Scientist: The target is a DUF7673 domain-containing protein from Pseudomonadota: METTQLEALKRLWVIAQGTSGQCRRVAGFLLCLYNGQRFPFDMTEFRGLDSDIFKDCLQVLILDYNPKKEIHELLNLSSNDFEKLAIDWQIEAKNN

The starting antibody Fv, numbered sequentially along each chain, is: VH: EVQLVESGGGLIQPGGSLRLSCAASGLTLSDFGMHWVRQAPGKGLEWVSVLSESGKTSYADSVKGRFTISRNNSKNTLYLQMNSLRAEDTAIYYCARKYAQILDSWGQGTLVTVSS VL: DIQMTQSPSSVSASVGDRVTITCRASQGLGINLAWYQQKPGKAPQLLIYAASLLYSGVPPRFSGSGSGTDFTLTITSLQPEDFASYYCQQTYSGYALTFGGGTKVEIK

Colleague: All structures and binding changes here are computed predictions, not measurements.

Scientist: What would you expect VL Tyr49 to Asn with VL Ser52 to Tyr to do to binding?

Colleague: Probably weaken it greatly. Tyr49 rests against target Val14, and Ser52 hydrogen-bonds to target Glu2 and Lys10. The candidate has no reliable placement, so neither mutation can be singled out. The starting design remains the incumbent.

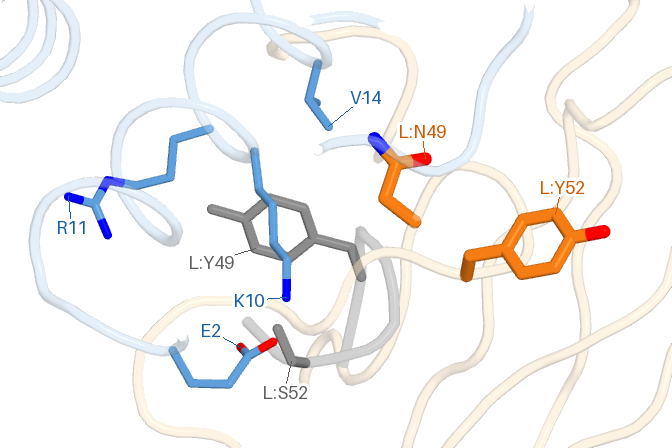
VL Tyr49 to Asn and Ser52 to Tyr near target Glu2, Lys10 and Val14, with old side chains gray, new ones orange and target residues blue. Only one of the repeated predictions is pictured each time, with dashes for its possible hydrogen bonds; the description keeps to bonds found in a majority of the models.

Scientist: Is binding preserved, improved or reduced following VH Ile102 to Leu?

Colleague: Improved, in the prediction. This CDR-H3 isoleucine has no consistent contact, while leucine grazes target Val14. Moving the branch outward may suit that hydrophobic surface. This becomes the incumbent.

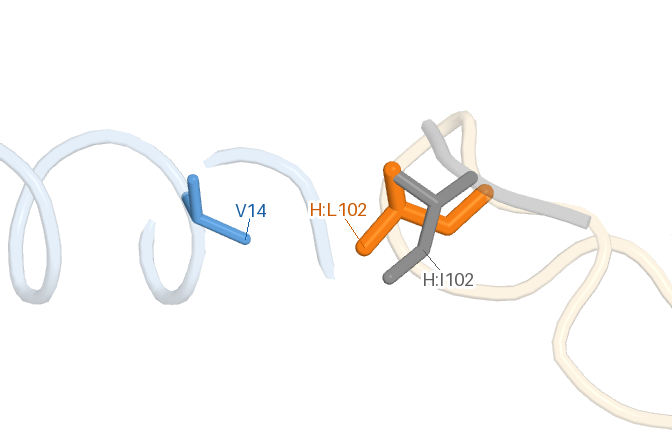
VH Ile102 to Leu beside target Val14.

Scientist: Would VL Ile31 to Pro with VL Ser52 to Thr count as affinity-maturing?

Colleague: No, predicted affinity erodes severely, and the docking becomes uncertain. Ile31, in CDR-L1, lies against target Lys10 and Leu75 and shares a backbone hydrogen bond with Leu75. Proline's constrained backbone might disrupt that, though threonine could also disturb Ser52's bonds.

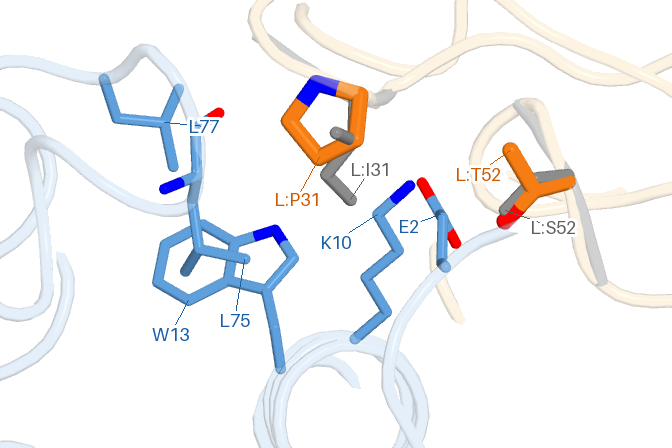
VL Ile31 to Pro and Ser52 to Thr, overlaid on the earlier pose near target Glu2, Lys10 and Leu75.

Scientist: Suppose VL Ala50 to Gln were introduced. What would happen?

Colleague: Binding would probably weaken sharply. Ala50, in CDR-L2, brushes target Lys10 and Val14. Glutamine yields no dependable complex, perhaps because there is little room for a longer, polar side chain.

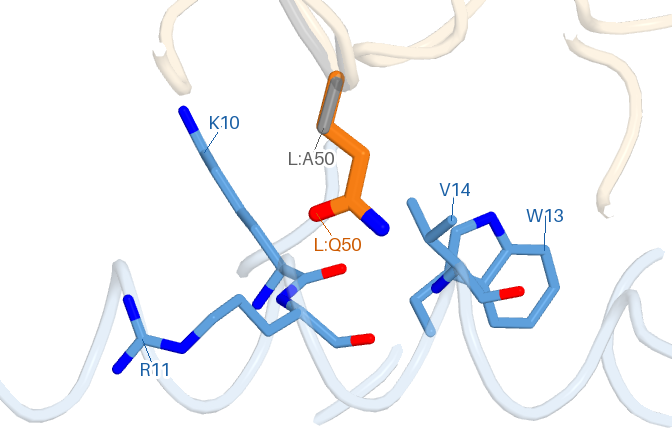
VL Ala50 to Gln, overlaid on the earlier pose near target Lys10 and Val14.

Scientist: Does VL Gly30 to Tyr with VL Ile31 to Arg do anything to binding?

Colleague: Yes, it greatly weakens predicted binding and leaves the pose unresolved. Gly30 skims target Leu75, Asn76 and Leu77. A ring might crowd that loop, while arginine would put positive charge beside target Lys10.

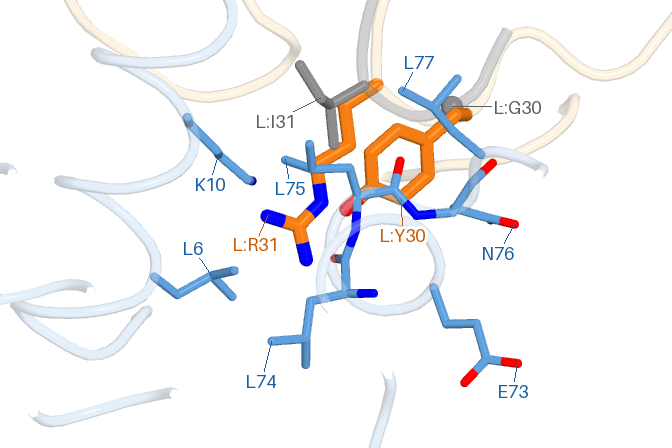
VL Gly30 to Tyr and Ile31 to Arg, overlaid on the earlier pose near target Lys10 and Leu75 through Leu77.

Scientist: Does VL Gly30 to Ile with VL Tyr92 to Pro sacrifice binding strength?

Colleague: Yes, a great deal in the prediction, with no trustworthy pose. Tyr92, in CDR-L3, leans on target Leu77 and Asp81 and hydrogen-bonds to Asp81. Proline lacks the aromatic ring and hydroxyl, but replacing Gly30 may contribute too.

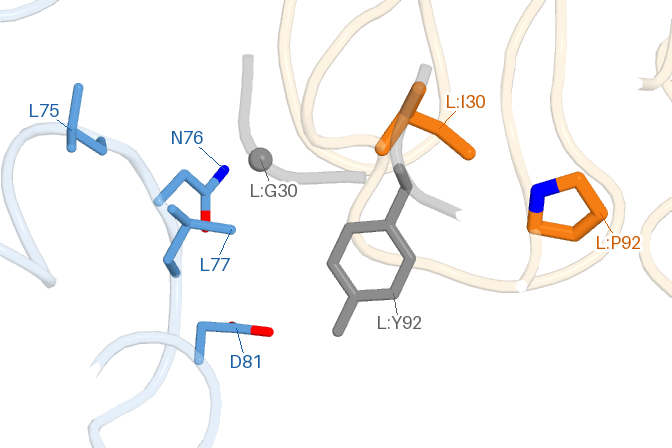
VL Gly30 to Ile and Tyr92 to Pro, overlaid on the earlier pose near target Leu77 and Asp81.

Scientist: What would you expect from VL Ser52 to Glu alone?

Colleague: Probably much weaker binding. Serine bonds to both target Glu2 and Lys10, whereas the glutamate candidate cannot be placed reliably. A longer, acidic side chain may fit poorly and repel Glu2.

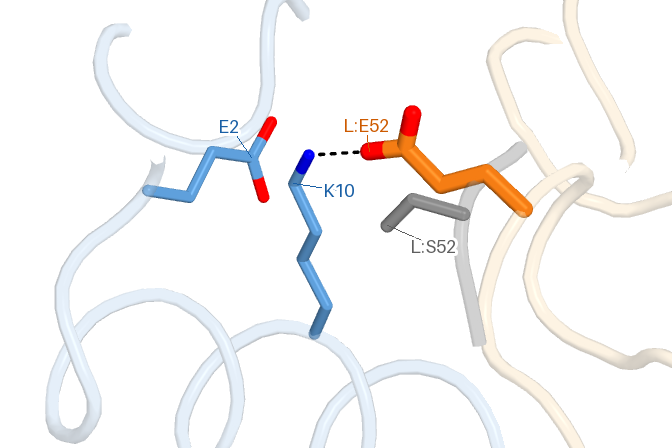
VL Ser52 to Glu beside target Glu2 and Lys10.

Scientist: Is binding preserved, improved or reduced after VH Ala100 to Ile with VL Gly30 to Arg?

Colleague: Greatly reduced, as modelled. Ala100 contacts target Val14 and Gln17, while isoleucine meets Ile15 instead. Arg30 lies against target Leu77 and forms a salt bridge with Asp81.

The pose shifts, though. VH Tyr99 gains a hydrogen bond to target Asp50, VL Tyr49 trades target Val14 for Arg11, and VL Ile31 loses Leu75, backbone bond included. The new contacts apparently cannot repay those losses.

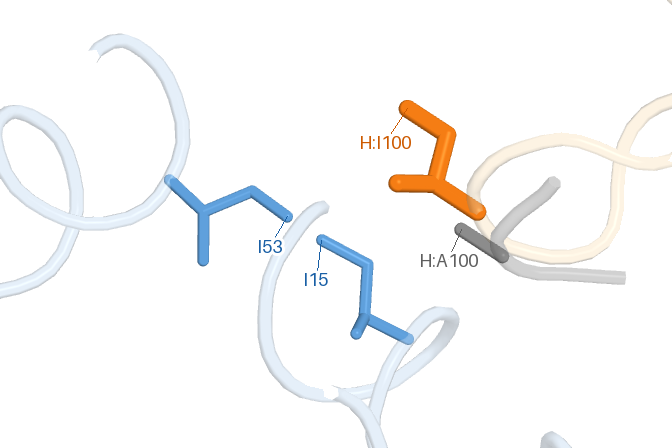
VH Ala100 to Ile near target Ile15 and Ile53, with the old binder overlaid on the new pose.

Scientist: Would VL Tyr49 to Pro mature affinity?

Colleague: No, computed affinity falls steeply, and no clear binding mode emerges. Proline removes the ring that covers target Val14 and may also distort the framework leading into CDR-L2.

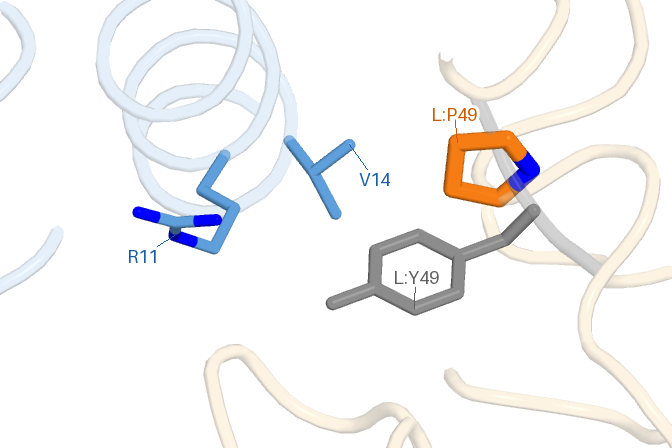
VL Tyr49 to Pro near target Arg11 and Val14.

Scientist: Suppose we combine VH Ser58 to Tyr with VL Ser52 to Asp?

Colleague: Binding would probably weaken greatly. Neither residue at VH position 58 holds a target contact. Asp52 forms a salt bridge with target Lys10 but loses the bond to Glu2. A small, neutral hydroxyl seems better suited between those opposite charges, although the VH mutation's effect isn't isolated.

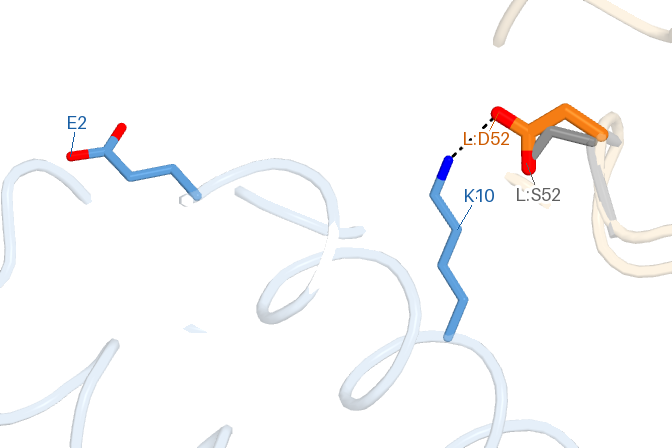
VL Ser52 to Asp beside target Glu2 and Lys10.

Scientist: Does VL Gly94 to Lys with VL Tyr95 to Thr do anything to binding?

Colleague: Yes, it strengthens predicted binding. Neither original CDR-L3 residue engages the target consistently, nor does Thr95. Lys94, however, hydrogen-bonds to target Gln17 and forms a salt bridge with Asp88, while VH Gln101 gains a bond to Gln17's backbone. Reaching an unused acidic partner plausibly helps, but threonine might contribute indirectly. Both mutations join Leu102 in the incumbent.

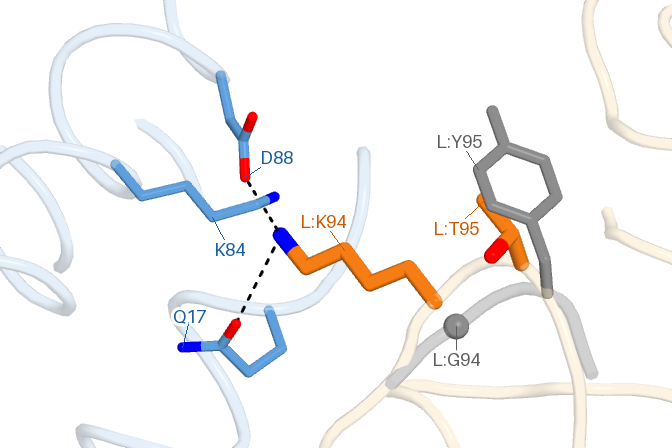
VL Gly94 to Lys and Tyr95 to Thr near target Gln17, Lys84 and Asp88.

Scientist: Does VH Glu53 to Asn sacrifice binding strength?

Colleague: Yes, some predicted strength is lost. This CDR-H2 glutamate hydrogen-bonds to target Thr19, which asparagine only brushes. The shorter, uncharged side chain may be unable to keep that bond, so glutamate stays.

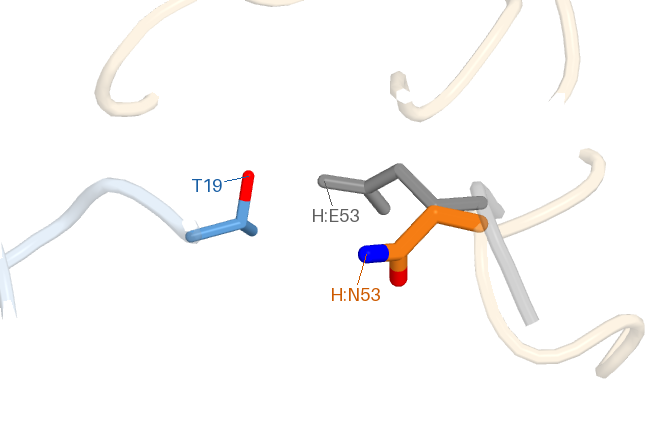
VH Glu53 to Asn beside target Thr19.

Scientist: What would you expect VL Gly30 to His with VL Ile31 to Val to do?

Colleague: Probably weaken binding drastically, with no settled pose. Histidine adds bulk beside the target's Leu75 loop. Valine trims a side chain that in the incumbent spans target Lys10, Trp13 and Leu75. Either could loosen the fit.

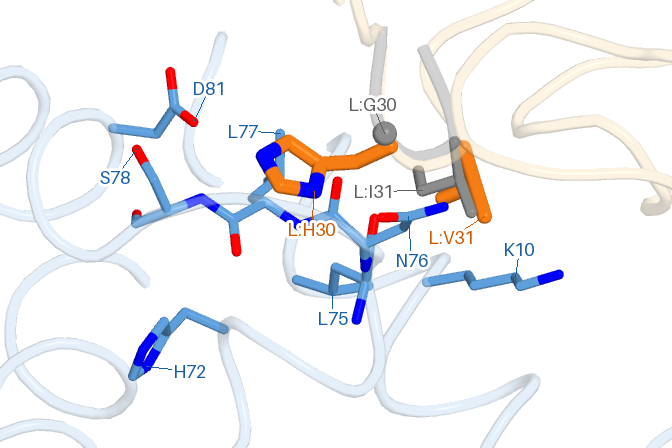
VL Gly30 to His and Ile31 to Val, overlaid on the earlier pose near target Lys10 and Leu75 through Leu77.

Scientist: Is binding preserved, improved or reduced with VL Leu29 to Phe and VL Leu53 to Tyr?

Colleague: Heavily reduced in the prediction, and the placement is unreliable. Leu29 only grazes target Leu77, but Leu53 nestles against Glu7, Lys10 and Arg11 on a target helix. Leucine may suit the nonpolar stems of those charged residues better than a rigid ring does.

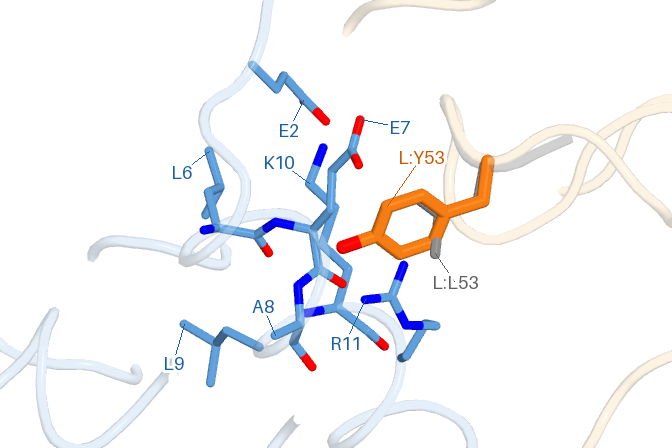
VL Leu53 to Tyr, overlaid on the earlier pose near target Glu7, Lys10 and Arg11.

Scientist: Would VL Ile31 to Val with VL Leu53 to Tyr be affinity-maturing?

Colleague: No, predicted affinity drops sharply, without a credible pose. Both original residues contact target Lys10, so the pair may unsettle the same patch. Neither mutation appears alone, which leaves their shares unknown.

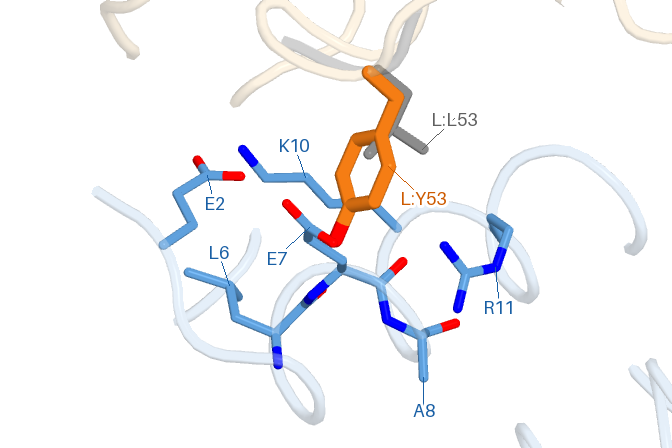
VL Leu53 to Tyr in this pairing, overlaid on the earlier pose near target Glu7, Lys10 and Arg11.

Scientist: Suppose VH Ala100 to Tyr and VH Gln101 to Asn were introduced?

Colleague: Binding would likely improve. In the incumbent, Ala100 reaches only target Val14, whereas tyrosine spreads across Val14, Ile15, Gly18 and Cys23. Asn101 rests against target Gln17 without glutamine's bond to its backbone, and VH Leu102 sits more firmly on Val14. Broader hydrophobic coverage may explain the gain, though the mutations aren't separated. Both are kept.

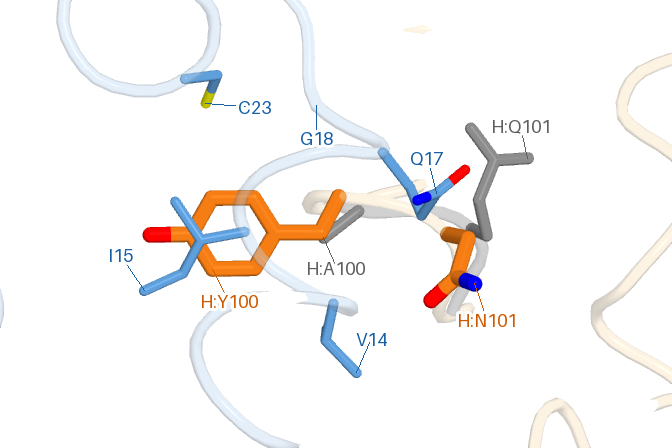
VH Ala100 to Tyr and Gln101 to Asn near target Val14, Ile15, Gln17, Gly18 and Cys23.

Scientist: Which design comes out best overall?

Colleague: That last candidate, carrying VH Tyr100, Asn101 and Leu102 with VL Lys94 and Thr95. It is predicted to bind far better than the start, with a confidently modelled interface. Its sequence is: VH: EVQLVESGGGLIQPGGSLRLSCAASGLTLSDFGMHWVRQAPGKGLEWVSVLSESGKTSYADSVKGRFTISRNNSKNTLYLQMNSLRAEDTAIYYCARKYYNLLDSWGQGTLVTVSS VL: DIQMTQSPSSVSASVGDRVTITCRASQGLGINLAWYQQKPGKAPQLLIYAASLLYSGVPPRFSGSGSGTDFTLTITSLQPEDFASYYCQQTYSKTALTFGGGTKVEIK

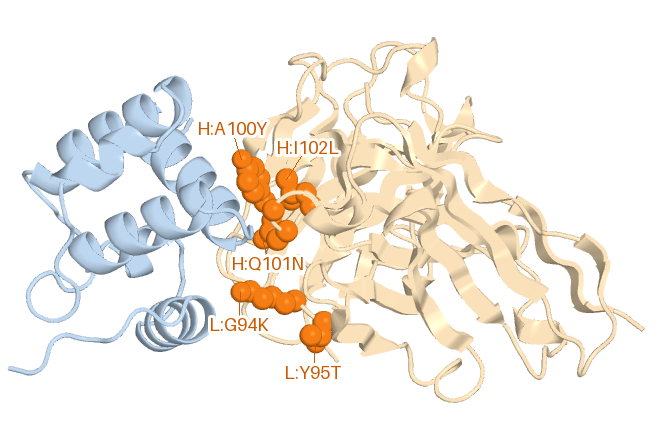
The final complex, with the target pale blue, the binder pale orange and side chains that differ from the start as orange spheres.

Scientist: So what does this target want from a binder?

Colleague: The predictions favor hydrophobic cover around target Val14, from aromatic VH Tyr100 and VL Tyr49 and aliphatic VH Leu102. They also favor VL Ile31 against target Lys10, Trp13 and Leu75, with its backbone bond intact, and VL Leu53 along the helix.

The favored polar pairings are VL Ser52 with target Glu2 and Lys10, VH Glu53 with Thr19, VL Tyr92 with Asp81, and positively charged VL Lys94 with Asp88. VL Asn32 and Ser67 also hydrogen-bond to target Trp13 and Asn76, though neither is varied.

Keep VL positions 30, 50 and 52 small, and avoid proline at contact positions or acids beside target Glu2, remembering that much of this evidence comes from paired mutations. A new salt bridge appears worthwhile only when the existing contacts survive.